Engineer: The target is the bacterial protein Stl: MPRPSLSYHEKILRKAIGKNLKRLSEGRRKQKYPQHTNIPTSTLSGYFAERSTINPENTEKLATFFNVSLEKIDPRFSRNMLFLEDSDDEEYSLTVEILDMIEQLNKENKYKAFINTQKLLINQEKTN

The starting design is a 63-residue minibinder: MVLLYLRRYLYYALKYAIVRARRERRGGSGPRDEFDKEEQEYFKAEAEYYREEFLERLRRALQ

Computed backbone of the complex, before any changes:
């Protein structure tokens, strides 16, 4: 299979996404969603039925449709998911700070940050 | 869209690093280690997938 087997983390994500979409859909006619989001009916059904997680494109489409931020649909976009319970060492805290700084950069500087980080990773692997 | 895929890659790379560090602290033992091993492999696979998706989209954006 091209994707890994279902993990506990994946199950939690599917449940959260489905729950978020159900909450955002209260009082709405869901039959109109495919036309307004340009997401196939079967794909939307999978999210509501908690059978799949959601890709970034469809997250953006649904966020625009519901007029909410991305993390209101997919918790992987929440800054709070970067503060994990078992991670209290300096290296983890520095990683969180770097991600926060990268998010604030403009597009050009985000590309520069990615390239420089990639060079560091490659060089690190060569010296290990 | 490129940056959203980068964020998804970094999400899973961080999750992978945290589980790996937890397992190293515990010496790869304990009642939850088999579960943590599966989660570590899952996070690694997801990180690799989104890294490739991010790079593909970056390549297209630079054309």
């Amino acid at each position: 299979m091209p994707r890994p087997s279902l993990s506990y983390h994946e199950k939690i994500l599917r449940k959260a996404i489905g729950k978020n979409l159900k909450r955002l859909s209260e009082g709405r006619r869901k039959q109109k969603y495919p036309q307004h989001t340009n997401i196939p009916t079967s794909t939307l059904s999978g999210y509501f039925a908690e059978r799949s997680t959601i890709n970034p494109e469809n997250t953006e489409k649904l966020a625009t449709f519901f007029n909410v931020s991305l993390e209101k649909i997919d918790p992987r976009f929440s800054r709070n998911m970067l503060f994990l319970e078992d991670s209290d060492d300096e290296e983890y805290s520095l990683t969180v700070e770097i991600l926060d700084m990268i998010e604030q950069l403009n597009k050009e500087n985000k590309y520069k940050a990615f390239i420089n980080t990639q060079k560091l990773l490659i060089n690190q692997e060569k010296t290990n | 869209m490129v940056l959203l895929y980068l964020r998804r890659y970094l999400y899973y790379a961080l999750k992978y690093a945290i589980v790996r560090a937890r397992r190293e602290r515990r010496g790869g033992s304990g009642p939850r280690d088999e579960f943590d091993k599966e989660e570590q492999e899952y996070f690694k696979a997801e990180a690799e997938y989104y890294r490739e998706e991010f790079l593909e989209r970056l390549r297209r954006a630079l054309q």

Where do they meet?

Analyst: The binder's first helix lies across target Pro56, Arg76, Phe77 and Met81, reaching Leu99, Lys110 and Phe114. Its second helix meets the target's N-terminal stretch around His9. Every structure and binding effect here is computed, and none is measured.

Engineer: Each step is compared with the parent, the best design so far. What about tyrosine in place of binder Arg57, which forms a salt bridge with target Glu57?

Analyst: Predicted binding is about the same, so arginine stays. Tyrosine only grazes Glu57, and binder Tyr5 loses its hold there, but new packing on target Tyr111 and Phe114 may compensate.

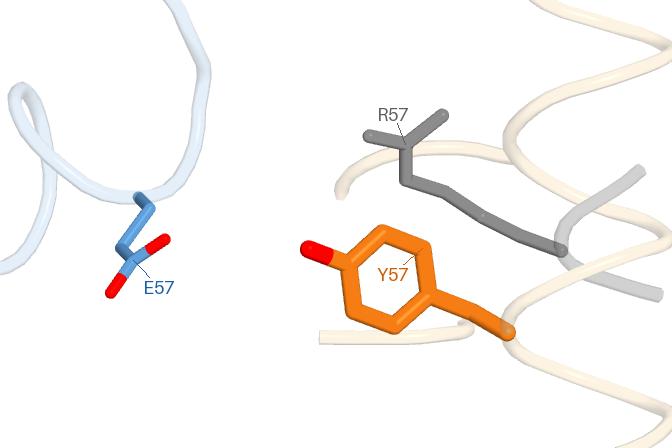
Tyrosine in place of binder Arg57 beside target Glu57, with the old side chain gray, the new one orange and the target blue. Here and below, any dashes link polar atoms that lie close in one sampled model; the text follows the consensus of the predictions, so the two can differ.

Engineer: Binder Tyr11 hydrogen-bonds to target His9 and packs against His9, Arg76 and Met81. What does asparagine do there?

Analyst: It is predicted to weaken binding greatly, leaving no reliable pose. Asparagine can hydrogen-bond, but is probably too small to replace a ring spanning those residues.

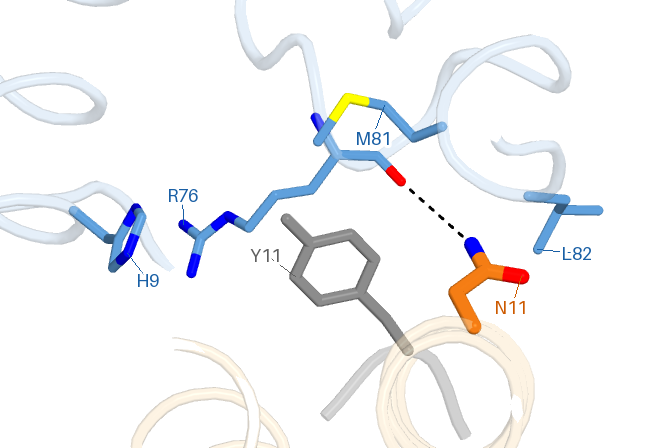
Asparagine in place of binder Tyr11, with target His9, Arg76, Met81 and Leu82.

Engineer: And leucine in place of binder Phe35, which rests on target Tyr8?

Analyst: The prediction hardly moves, and the parent stands. Leucine rests on Tyr8 too, suggesting that this contact does not need an aromatic ring.

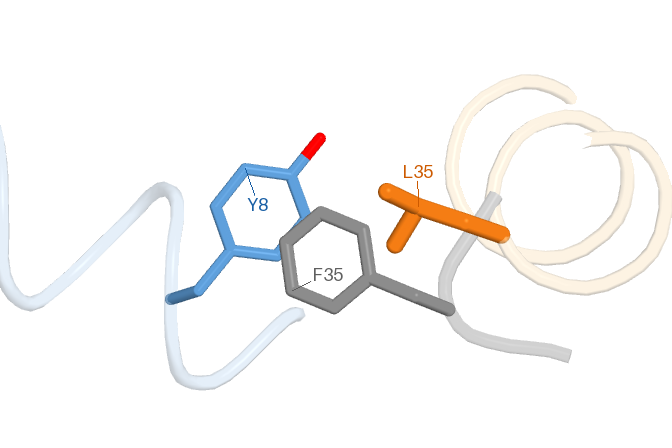
Leucine in place of binder Phe35, with target Tyr8.

Engineer: Binder Tyr5 lies against target Pro56 and Glu57, hydrogen-bonding to the latter. How does glutamine compare?

Analyst: Binding is predicted to weaken, so tyrosine remains. Glutamine keeps the hydrogen bond and the Pro56 contact but no longer packs on Glu57, while binder Met1 and Leu4 also lose contacts. The ring probably helps seat this end of the helix.

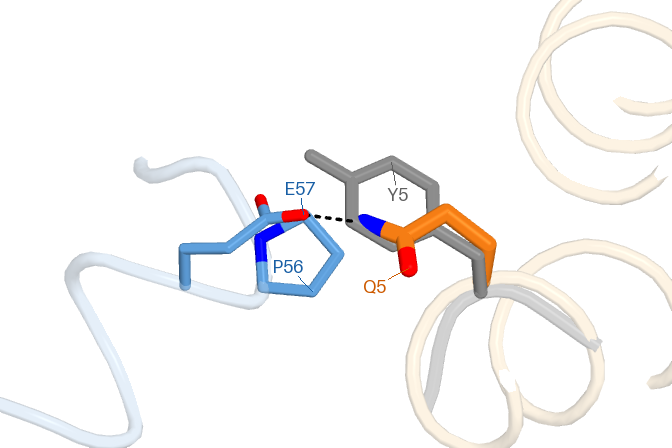
Glutamine in place of binder Tyr5, with target Pro56 and Glu57.

Engineer: What about arginine in place of binder Tyr11, the ring against target His9, Arg76 and Met81?

Analyst: A large loss of binding is predicted, again without a dependable pose. Arginine is long, but would bring positive charge near Arg76. Together with the asparagine result, this suggests the site needs the ring's broad, uncharged surface.

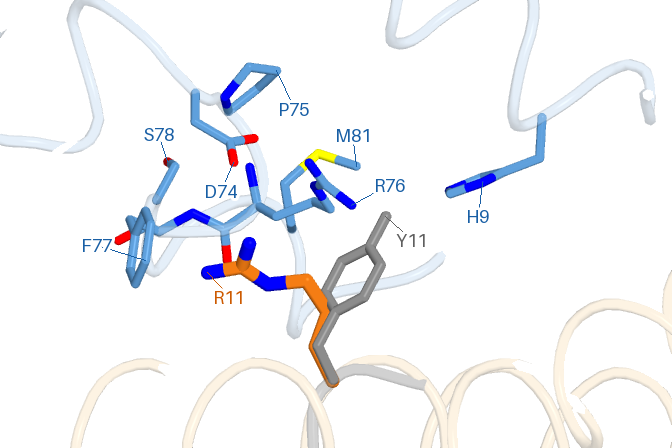
Arginine in place of binder Tyr11, with target His9, Arg76, Met81 and their neighbors.

Engineer: Binder Leu3 touches target Lys110. What happens with glutamate there?

Analyst: This substitution is predicted to strengthen binding and enters the parent. Glutamate forms a salt bridge with Lys110, likely suiting that charged neighbor better than a hydrocarbon side chain does.

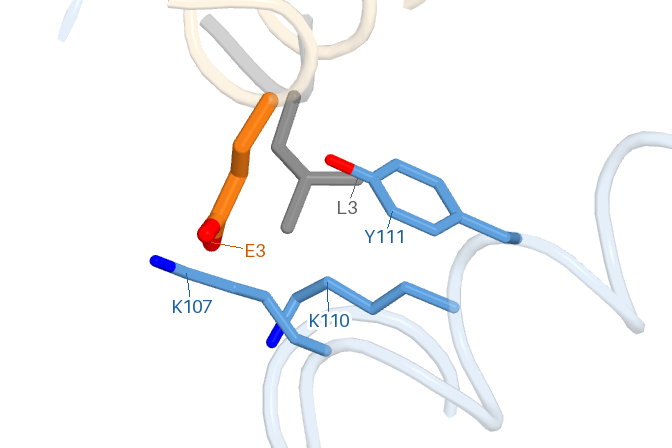
Glutamate in place of binder Leu3, with target Lys107, Lys110 and Tyr111.

Engineer: Next is leucine in place of binder Arg8. The arginine forms a salt bridge with target Asp74, hydrogen-bonds to the Ile54 backbone, and packs on Pro56, Phe77 and the like-charged Arg76.

Analyst: Predicted binding strengthens, and leucine is carried forward. It gives up the polar bonds but keeps the packing. Binder Tyr50 gains a hydrogen bond to Arg76, while binder Leu6 and Leu10 reach target Lys110 and Ile102, respectively. Nonpolar packing without charge repulsion apparently outweighs the lost bonds.

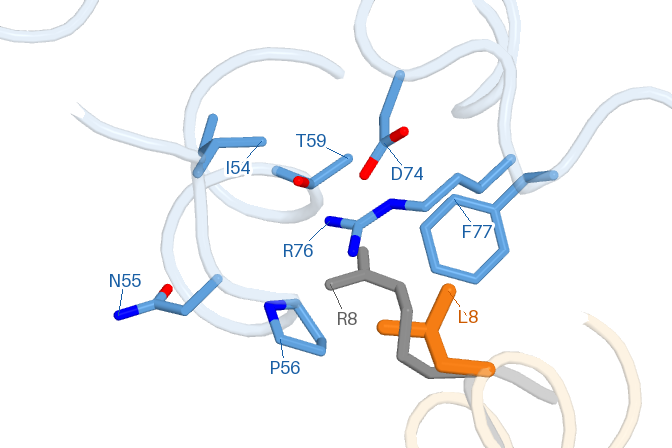
Leucine in place of binder Arg8, with target Pro56, Asp74, Arg76, Phe77 and nearby residues.

Engineer: Binder Leu6 now leans on target Lys110 and Phe114. What does histidine do there?

Analyst: It leaves predicted binding essentially unchanged, and leucine stays. Histidine finds no lasting partner, the pose shifts, and several nearby contacts disappear. Those losses do not explain the even outcome.

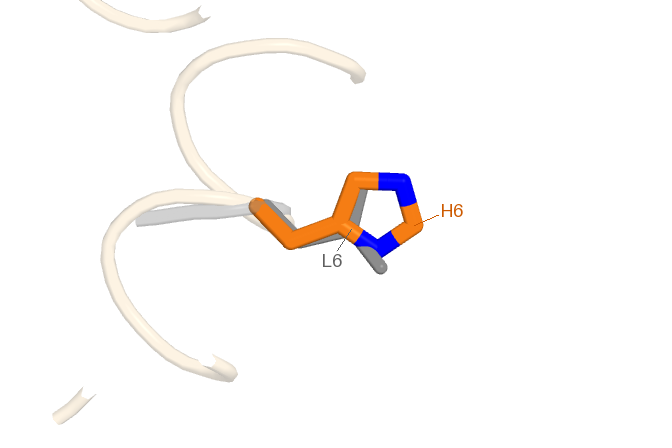
Histidine in place of binder Leu6, with no target residue close enough to draw.

Engineer: And glutamate in place of binder Leu8, which sits against target Pro56, Arg76 and Phe77?

Analyst: That is predicted to weaken binding severely, and no convincing pose emerges. Although glutamate might pair with Arg76, it would probably bury a charge against proline and phenylalanine, near the acidic target Asp74. Leucine outperforms both charged residues tried here.

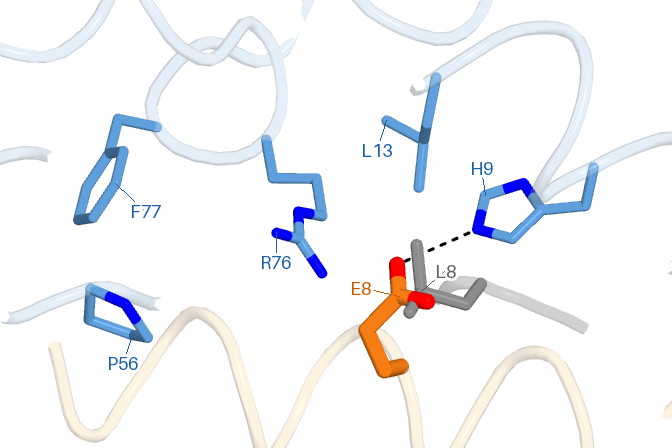
Glutamate in place of binder Leu8, with target His9, Leu13, Pro56, Arg76 and Phe77.

Engineer: Binder Leu14 contacts target Thr95. How does tyrosine fare?

Analyst: Binding is predicted to hold level, so the parent is retained. The ring lies on target Leu82 and Leu84 instead, and binder Leu10 loses target Ile102. It looks like an even trade of packing.

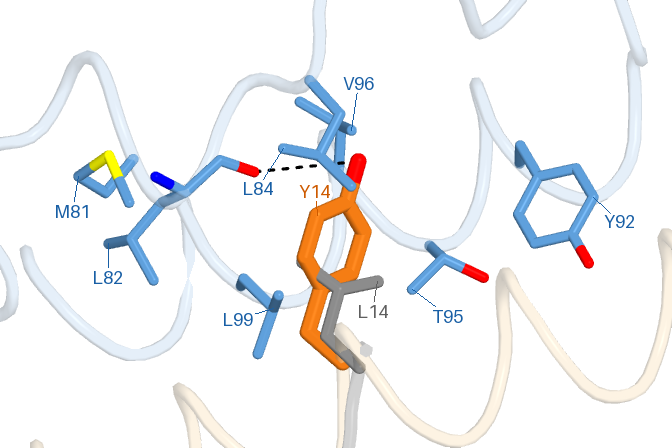
Tyrosine in place of binder Leu14, with target Leu82, Leu84, Thr95 and surrounding residues.

Engineer: This step combines histidine in place of binder Lys15, alanine in place of Arg26, arginine in place of Glu56 and tyrosine in place of Arg57. Lys15 and Arg57 form salt bridges with target Glu85 and Glu57, respectively; the others have no stable target contact.

Analyst: Together they are predicted to strengthen binding, and all four join the parent. His15 packs against Glu85, which gains a salt bridge from binder Arg22, and Tyr57 hydrogen-bonds to Glu57. Binder Ala26 and Arg56 stay clear of the target. The rearranged contacts may help, but no single substitution can be credited; Tyr57 alone was neutral in an earlier parent.

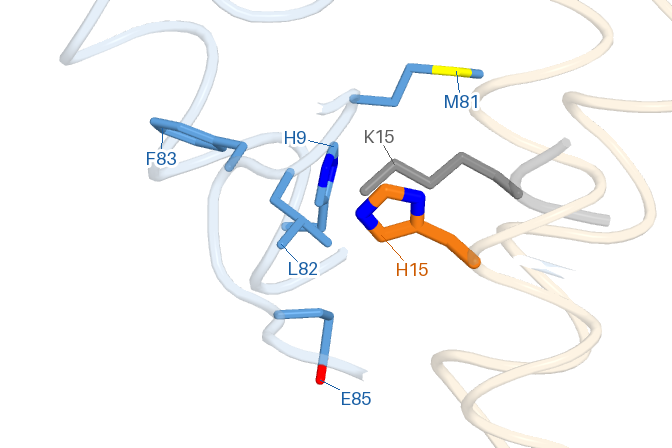
Histidine in place of binder Lys15, with target His9, Met81, Leu82, Phe83 and Glu85.

Engineer: What about glutamate in place of binder Arg59, which has no consistent target contact?

Analyst: No real change in binding is predicted, and arginine stays. Glutamate also remains unengaged, which probably explains why reversing the charge matters little.

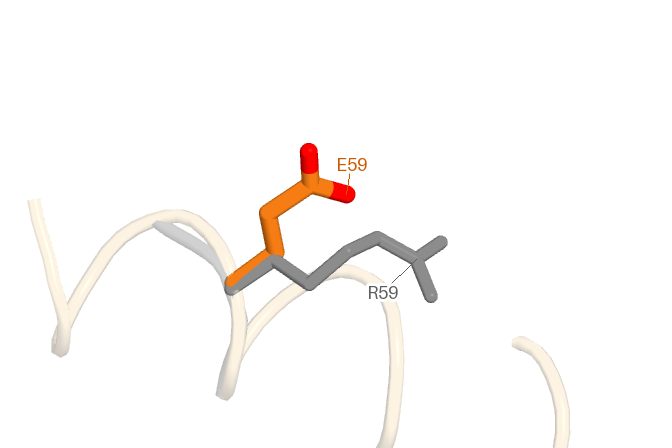
Glutamate in place of binder Arg59, with no target residue near enough to show.

Engineer: Now take isoleucine in place of binder Leu6, lysine in place of Leu14, arginine in place of Glu46 and glutamate in place of Tyr49. Leu6 touches target Phe114, and Leu14 touches Met81, Tyr92 and Thr95. Glu46 and Tyr49 both meet target Arg3, the glutamate through a salt bridge.

Analyst: The set is predicted to weaken binding and is dropped. The pose shifts, Ile6 and Glu49 have no firm contacts, Lys14 moves to target Leu82 and Phe83, and the contacts with Glu85 are lost. Arg46 ends up near target Arg76. That repulsion, or lysine's charge among nonpolar residues, could contribute, but the effects cannot be separated.

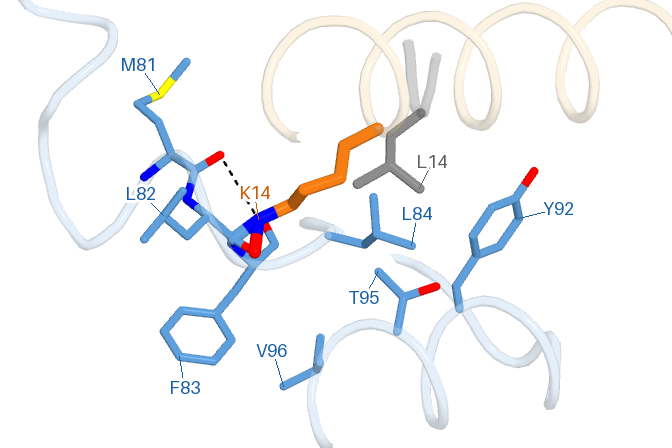
Lysine in place of binder Leu14, with target Met81, Leu82, Phe83, Tyr92, Thr95 and neighbors.

Engineer: Binder Leu58 makes no steady target contact in this parent. What does glycine do there?

Analyst: Predicted binding weakens, so leucine is kept. Glycine just brushes target Tyr111, and the contacts do not account for the decline. Its flexibility may destabilize the second helix.

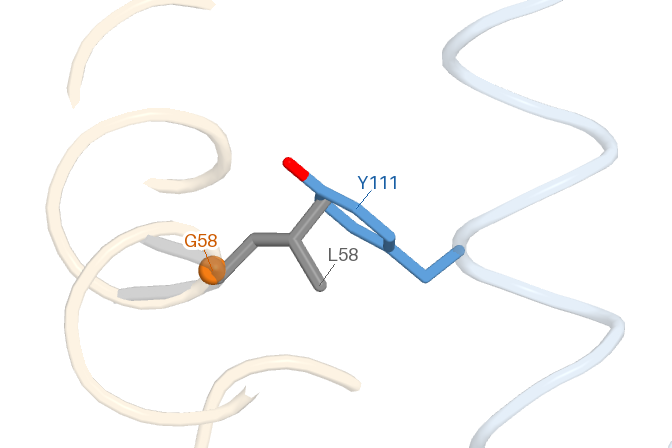
Glycine in place of binder Leu58, with target Tyr111.

Engineer: And tryptophan in place of binder Tyr49, which lies against target Arg3?

Analyst: Predicted binding stays much the same, as does the parent. Tryptophan has no persistent contact, and binder His15 leaves target Glu85, so neither interaction seems essential.

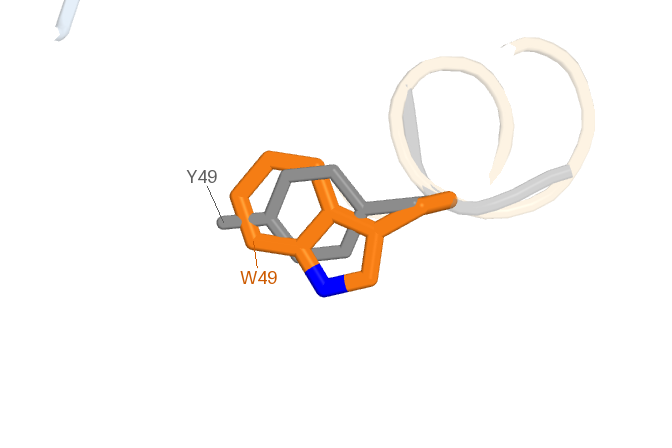
Tryptophan in place of binder Tyr49, with no target residue within drawing range.

Engineer: Consider glutamine in place of binder Tyr12, histidine in place of both Tyr42 and Tyr49, and proline in place of Leu58. Tyr12 packs on and hydrogen-bonds to target Arg76, Tyr42 covers Ser7, His9 and Glu10, and Tyr49 touches Arg3. Leu58 has no regular partner.

Analyst: This combination is predicted to weaken binding sharply and is set aside. Gln12 scarcely reaches Arg76. His42 hydrogen-bonds to Ser7 and still touches Glu10, but loses His9, while His49 and Pro58 engage nothing steadily. Reduced aromatic packing and a proline-disrupted helix are both plausible causes, though neither is isolated.

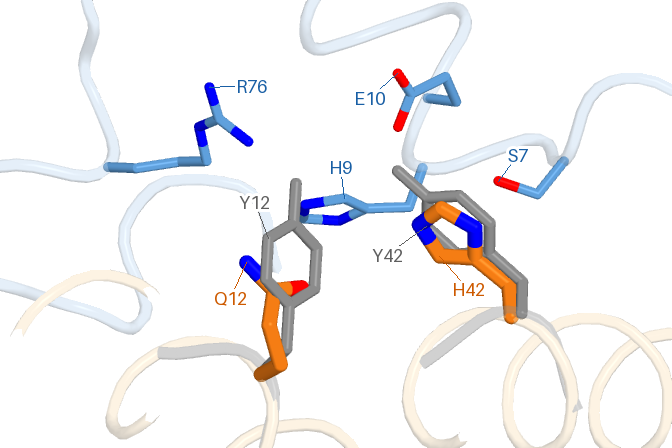
Histidine in place of binder Tyr42 and glutamine in place of Tyr12, with target Ser7, His9, Glu10 and Arg76.

Engineer: Binder Phe43 packs against target His9. What about threonine?

Analyst: Weaker binding is predicted, and phenylalanine remains. Threonine makes only glancing contact with His9. It is probably too short to cover that ring, and new contacts from the first helix do not make up the difference.

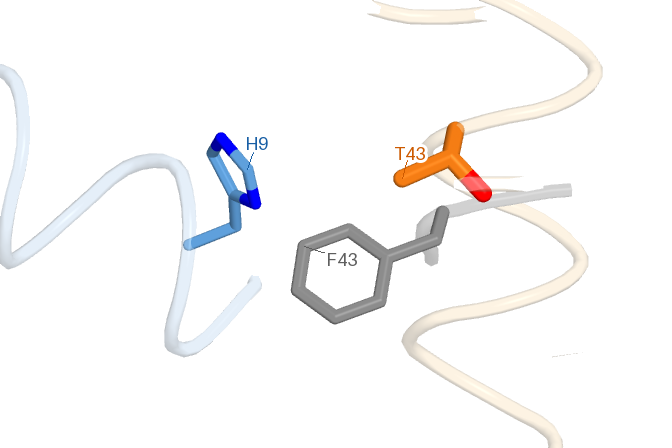
Threonine in place of binder Phe43, with target His9.

Engineer: Which design is best overall?

Analyst: The one carrying Glu3, Leu8, His15, Ala26, Arg56 and Tyr57, which has a confidently modelled interface and is predicted to bind far more strongly than the start: MVELYLRLYLYYALHYAIVRARRERAGGSGPRDEFDKEEQEYFKAEAEYYREEFLRYLRRALQ

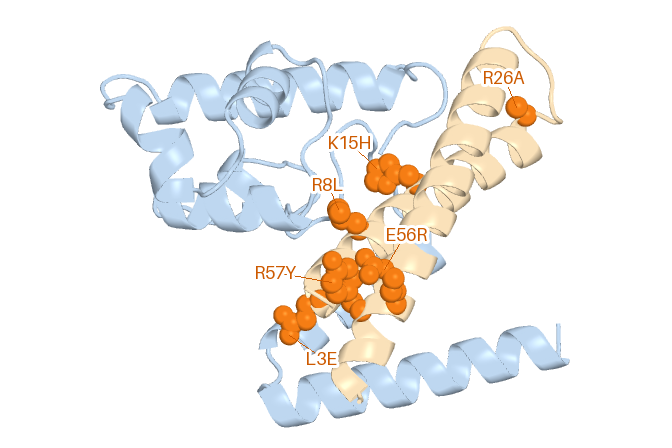
The final complex, with the target pale blue, the binder pale orange and side chains that differ from the start as orange spheres.

Engineer: So what does this target want from a binder?

Analyst: The predictions favor a nonpolar side chain at binder position 8, against target Pro56, Arg76 and Phe77, and tyrosine at 11, spanning His9, Arg76 and Met81. They also favor aromatic rings at binder positions 5, over target Pro56 and Glu57, and 43, over His9, with glutamate at 3 near Lys110. Binder Tyr12 and Tyr42 add packing, though neither is tested alone. Positions 6, 14, 35, 49 and 59 each tolerate the single substitution tried.

The predictions argue against charge at binder position 8, replacing the rings at 5, 11 or 43 with the polar or charged side chains tried, and glycine at 58, where helix stability may matter even without a target contact.